Scientist: The target is the plasmid stabilization protein from Devosia: MTVTISEEAQGDLESIAYFIGMDNPLRAASFVEELVAHCHTLVDHPLRYPLVPDFEERNLRRMPYRGYSVFYQVTGKDVAVIHILNDARDHRTILES

The starting antibody Fv, with its heavy chain (HC) and light chain (LC) each numbered sequentially, is: VH: QVQLVQSGAEVKKPGSSVKVSCKASGGSISKSIISWVRQAPGQGLEWMGWIMPISGTTNYAQKFQGRVIITADESSNTAYMELNSLKSEDTAVYYCAKSDVVPSRSGGYYNADYLAIWGQGTMVTVSS VL: DIVLTQTPLSLPVSLGDQASISCRSSQSDSPLSPLPKIHWYLQKPGQSPKLLIYKTSNRASGVPDRFSGSGSGTDFTLKISRVEAEDLGVYFCSQNLNLLQVTFGAGTKLELK

Colleague: All structures and binding effects here are predictions, not measurements.

Scientist: What happens with HC p.Ser106Asp, HC p.Asn111Tyr and LC p.Pro34Leu?

Colleague: They are predicted to impair binding severely. Originally, HC Ser106 hydrogen-bonds to target Asp12 and Arg89, HC Asn111 grazes target Tyr18, and LC Pro34 meets target Ile5. The mutant cannot be placed reliably. Repulsion between the new aspartate and target Asp12 is plausible, but no substitution is isolated.

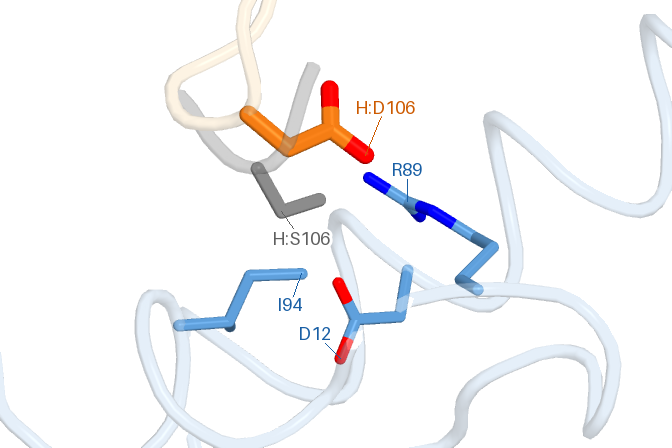
HC p.Ser106Asp is overlaid on the earlier pose, old side chain gray and new orange, with target Asp12, Arg89 and Ile94 in blue. The close-ups each come from a single predicted structure, whose polar contacts are dashed; only those that persist from model to model count as bonds in the text.

Scientist: And HC p.Ser55Asn, HC p.Gly107Ala, HC p.Tyr109Trp and LC p.Leu32Asn?

Colleague: Predicted binding is greatly impaired. In the incumbent, still the starting design, HC Tyr109 lies against target Tyr18, and LC Leu32 against target Val32 and Glu33. A bulkier ring might crowd that site, but without a dependable mutant structure the cause stays open.

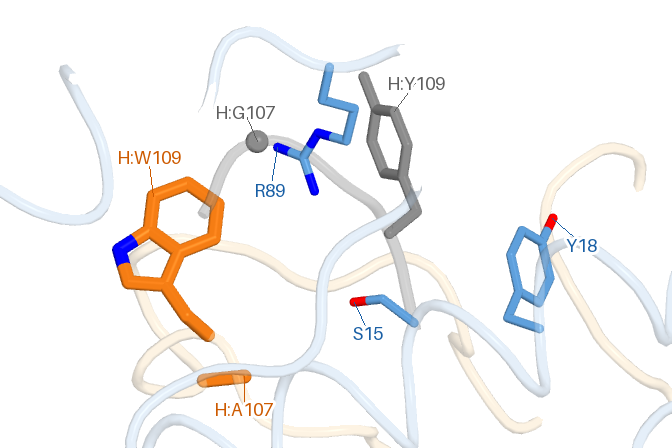
HC p.Tyr109Trp and p.Gly107Ala are overlaid on the earlier pose near target Ser15, Tyr18 and Arg89.

Scientist: What about HC p.Asn59Val, HC p.Ser106Gly, HC p.Tyr110Ser and LC p.Pro31Glu?

Colleague: This set is predicted to impair binding, and its pose is uncertain. It removes the HC Ser106 hydroxyl and the HC Tyr110 ring beside target Glu14, and puts a charge where LC Pro31 meets nonpolar target Val36. The effects cannot be separated.

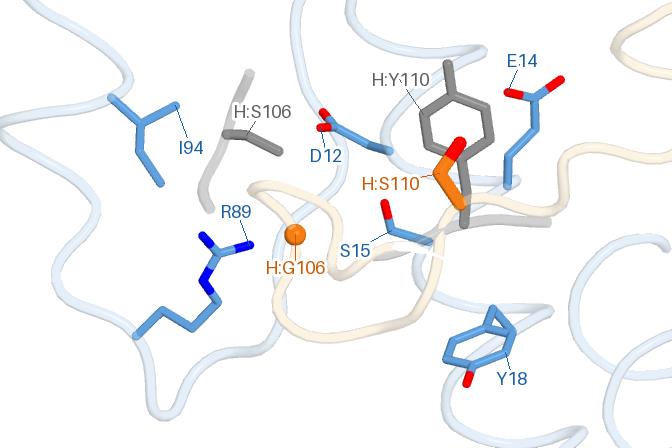
HC p.Ser106Gly and p.Tyr110Ser appear on the earlier pose with target Asp12, Glu14 and Arg89.

Scientist: How do HC p.Met52Phe, p.Thr57Arg and p.Gly107Gln fare?

Colleague: They sharply impair predicted binding. HC Met52 nestles against target Tyr18, Gly21 and Met22, HC Thr57 hydrogen-bonds to that methionine's backbone, and HC Gly107 skims target Arg89. Every replacement is larger, so crowding is possible, though no trustworthy pose emerges.

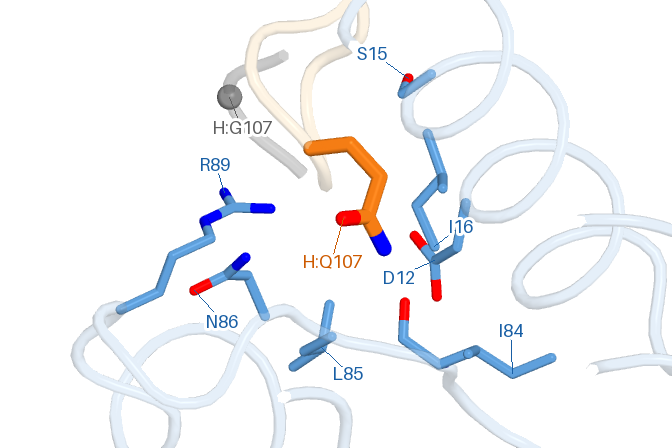
HC p.Gly107Gln is superimposed on the earlier pose among target Asp12, Ser15, Leu85 and Arg89.

Scientist: What comes of HC p.Tyr110Pro with LC p.Val102Ile?

Colleague: The pair is predicted to improve binding and becomes the incumbent. HC Pro110 touches target Tyr18, whereas the tyrosine touched target Glu14. The pose shifts: HC Ile54 reaches target Met22, and HC Tyr109 settles against target Glu14 and Ser15, while HC Ser106 loses its hydrogen bonds. LC position 102 has no stable target contact either way, though an indirect contribution is possible.

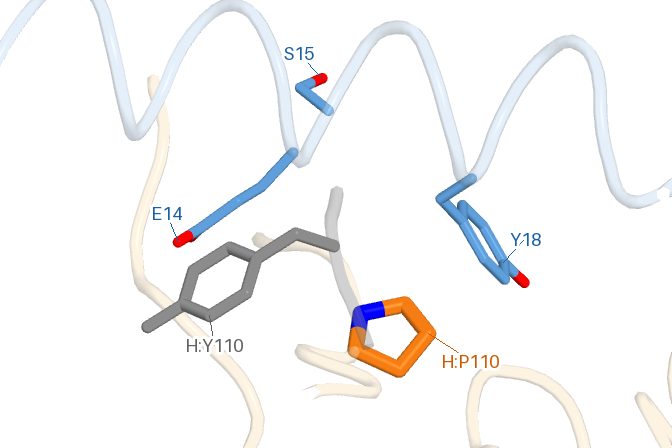
HC p.Tyr110Pro is shown with target Glu14, Ser15 and Tyr18.

Scientist: From there, what about HC p.Tyr109Pro with LC p.Asn96Thr?

Colleague: Binding is predicted to be badly impaired, with no credible pose. HC Tyr109 hydrogen-bonds to target Glu14 and the target Gly11 backbone, and proline lacks its long reach and hydroxyl. LC Asn96 has no steady target contact.

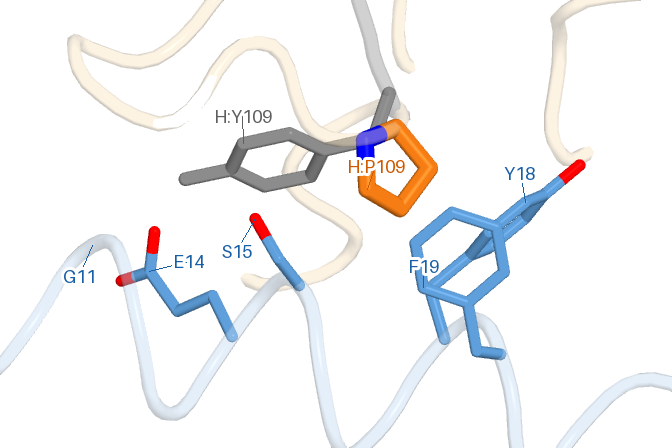
HC p.Tyr109Pro is shown near target Gly11, Glu14, Ser15 and Tyr18.

Scientist: And HC p.Tyr109Pro alone?

Colleague: It too strongly impairs predicted binding and leaves the placement unresolved, so this substitution suffices in this background. The loop may need the tyrosine's contacts here, or may be too constrained by a proline next to HC Pro110.

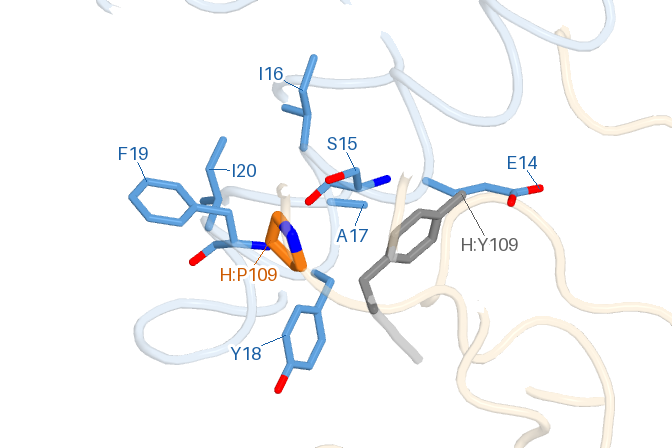
HC p.Tyr109Pro is laid over the earlier pose beside target Glu14, Ser15 and Tyr18.

Scientist: What do HC p.Ile54Met, HC p.Ser55Asn, LC p.Leu32Asn and LC p.Asn98Met do?

Colleague: They leave predicted binding about the same, so the incumbent stays. Both HC replacements preserve their contacts with target Met22. LC position 32 moves from target Glu33 to Ala37, and LC Met98 keeps target Ala29 while adding Val32. HC Asn111 loses its hydrogen bond to target Glu14, perhaps offsetting the extra packing.

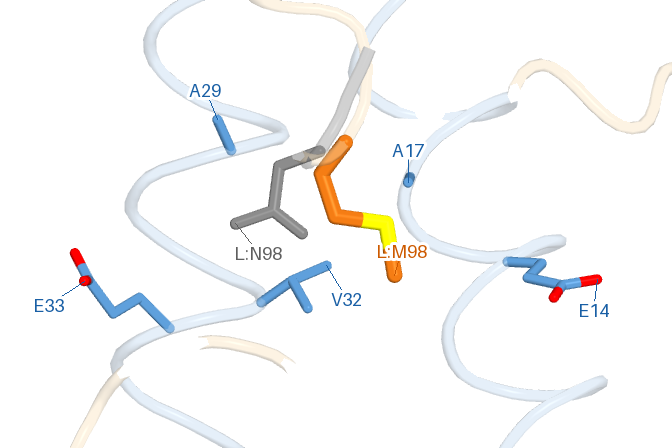
LC p.Asn98Met is shown with target Ala17, Ala29 and Val32.

Scientist: How about HC p.Tyr109Pro with LC p.Asp29Pro?

Colleague: A large impairment of binding is predicted, without a reliable pose. LC Asp29 has no lasting target contact, and replacing it does not compensate for losing HC Tyr109 beside target Gly11, Glu14 and Ser15.

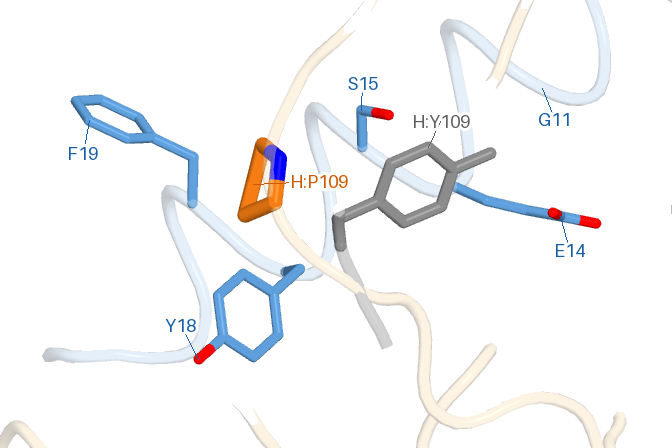
Target Gly11, Glu14, Ser15 and Tyr18 are drawn around HC p.Tyr109Pro.

Scientist: What does HC p.Asn111Gln do?

Colleague: It is predicted to impair binding drastically. HC Asn111 hydrogen-bonds to target Glu14 in the incumbent. Glutamine carries the same amide one carbon farther out, suggesting that length matters here, although the mutant's geometry is uncertain.

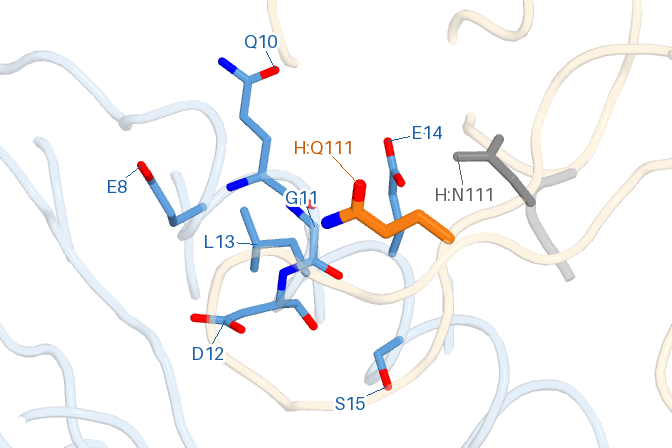
HC p.Asn111Gln is overlaid on the earlier pose near target Gln10, Gly11 and Glu14.

Scientist: And HC p.Pro110Tyr with LC p.Pro34Leu, p.Pro36Ala and p.Asn98Leu?

Colleague: Predicted binding improves, making this the incumbent. The restored HC Tyr110 trades target Tyr18 for Glu14 and Ser15. LC Leu34 presses against target Ile5 and Gln10, where proline only brushed the latter. LC Leu98 meets target Ala17 and Val32 instead of Ala29, and LC position 36 still lacks steady contact. HC Asn111 exchanges its bond to target Glu14 for packing against Tyr18. The leucines plausibly cover nonpolar surface better, but credit belongs to the set.

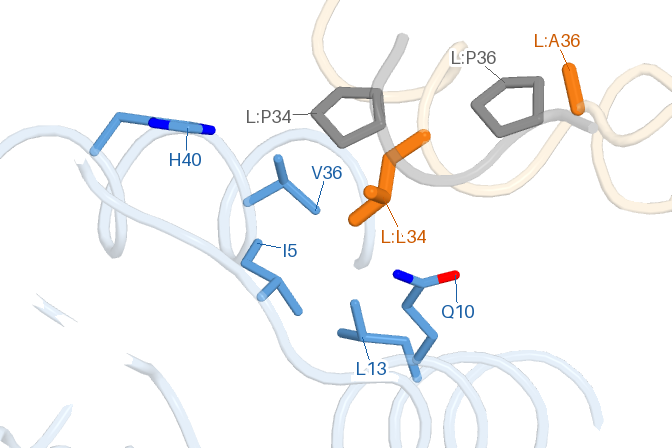
LC p.Pro34Leu and p.Pro36Ala are shown with target Ile5, Gln10, Leu13 and Val36.

Scientist: What about LC p.Pro31Leu?

Colleague: Little change in binding is predicted, and proline stays. Leucine keeps target Val36 and swaps Glu33 for Ala37, while HC Ser104 gains a hydrogen bond to target Ser15. Either nonpolar residue seems adequate.

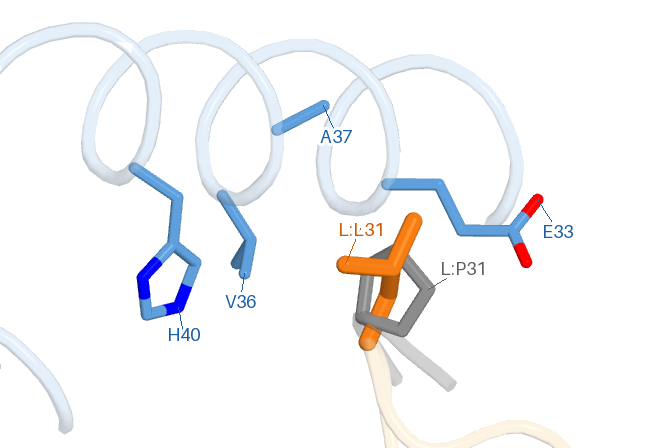
LC p.Pro31Leu is shown beside target Glu33, Val36 and Ala37.

Scientist: How do HC p.Ile54Lys, HC p.Thr57Leu and LC p.Leu98Gln fare?

Colleague: Together they are predicted to impair binding greatly. HC Lys54 loses contact with target Met22. HC Leu57 still touches target Met22 and Pro25 but, lacking a hydroxyl, forfeits the bond to the target backbone. LC Gln98 lets go of target Ala17 and Val32. Polar replacements probably suit these hydrophobic patches poorly, though the lost bond may matter too.

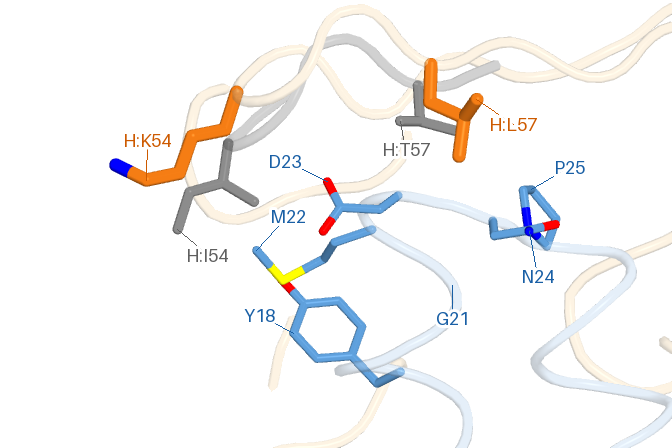
HC p.Thr57Leu and p.Ile54Lys are shown with target Tyr18, Met22 and Pro25.

Scientist: What about HC p.Tyr109Pro with LC p.Ile38Tyr and p.Thr56Val?

Colleague: This mutant is predicted to improve binding and takes over as incumbent. HC Pro109 retains the packing against target Tyr18 and adds a backbone hydrogen bond to target Ser15. Neither LC position steadily touches the target, before or after. Elsewhere, HC Val101 gains target Tyr18 and HC Ile54 loses target Met22. Proline may now fit because its neighbour is HC Tyr110 rather than another proline, but the LC differences could also contribute.

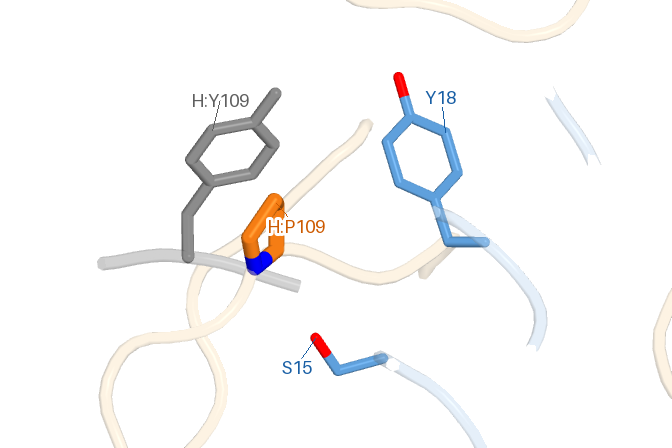
HC p.Tyr109Pro is shown with target Ser15 and Tyr18.

Scientist: And HC p.Asp113Gly?

Colleague: Improved binding is predicted, and the substitution is kept. Neither residue makes steady target contact, so the effect seems indirect, perhaps through loop flexibility or charge removal. LC Leu98 gains target Ala29 and LC Leu99 gains target Gly21, while losses include the salt bridge from LC Lys37 to target Glu14. The contacts alone don't explain the result.

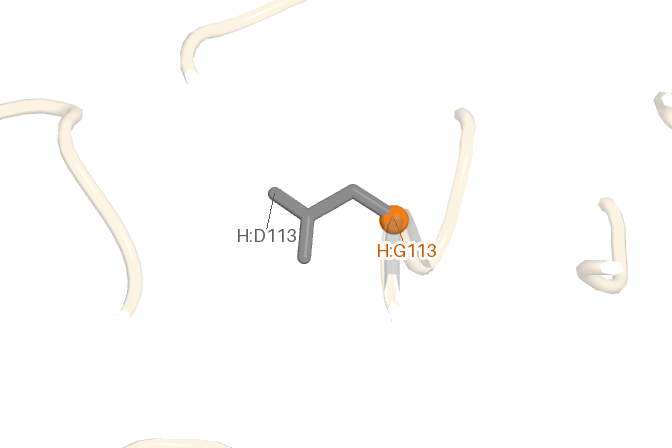
HC p.Asp113Gly is shown with no target residue close enough to draw.

Scientist: What does HC p.Ser106Gly do alone?

Colleague: Predicted binding is essentially unchanged, so serine stays. Glycine gives up side-chain hydrogen bonds to target Asp12 and Arg89 and contact with target Ile94, but retains the backbone bond to that arginine. The side chain appears dispensable here.

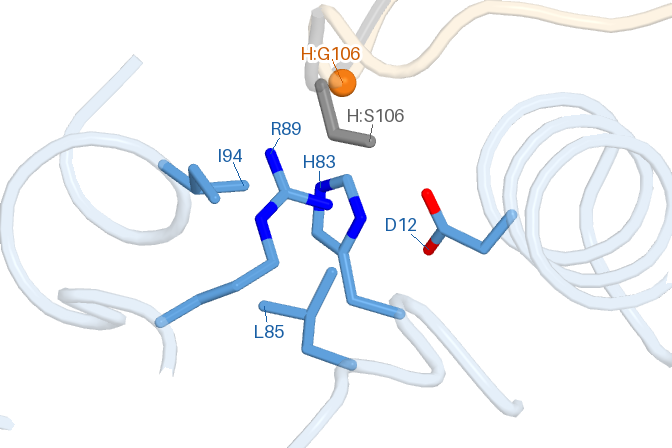
HC p.Ser106Gly is shown near target Asp12, Arg89 and Ile94.

Scientist: Which design is best overall?

Colleague: The one carrying HC p.Tyr109Pro and p.Asp113Gly, with LC p.Pro34Leu, p.Pro36Ala, p.Ile38Tyr, p.Thr56Val, p.Asn98Leu and p.Val102Ile. Its interface is confidently modelled, and its predicted binding is far better than the start's: VH: QVQLVQSGAEVKKPGSSVKVSCKASGGSISKSIISWVRQAPGQGLEWMGWIMPISGTTNYAQKFQGRVIITADESSNTAYMELNSLKSEDTAVYYCAKSDVVPSRSGGPYNAGYLAIWGQGTMVTVSS VL: DIVLTQTPLSLPVSLGDQASISCRSSQSDSPLSLLAKYHWYLQKPGQSPKLLIYKVSNRASGVPDRFSGSGSGTDFTLKISRVEAEDLGVYFCSQNLLLLQITFGAGTKLELK

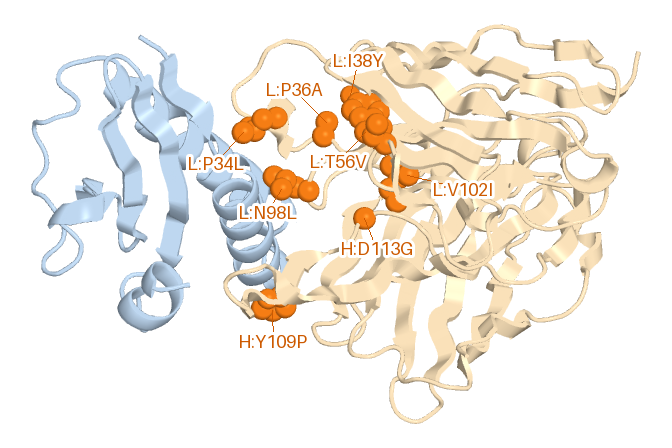
The whole final complex shows the target in pale blue and the binder in pale orange, with side chains that differ from the start as orange spheres.

Scientist: So what does this target want from a binder?

Colleague: The predictions favor nonpolar coverage of its helices, with well-placed hydrogen bonds. HC Trp50, Met52, Val101 and Pro109 cover the patch around target Tyr18, Met22 and Pro25, while small polar side chains at HC 55 and 57 bond to the target Met22 backbone. HC Tyr110 lies against target Glu14 and Ser15, and HC Arg105 pairs with target Glu8. Leucines at LC 34 and 98 cover target Ile5, Ala17, Ala29, Val32 and Val36. Away from direct contact, glycine is favored over aspartate at HC 113.

The predictions argue against lengthening HC Asn111 and against consecutive prolines at HC 109 and 110. Less certainly, since the substitutions come together, they disfavor polar replacements at HC 54 and LC 98 combined with losing the HC Thr57 hydroxyl. Context matters throughout: the same proline at HC 109 severely impairs predicted binding in one background and belongs to the best design in another.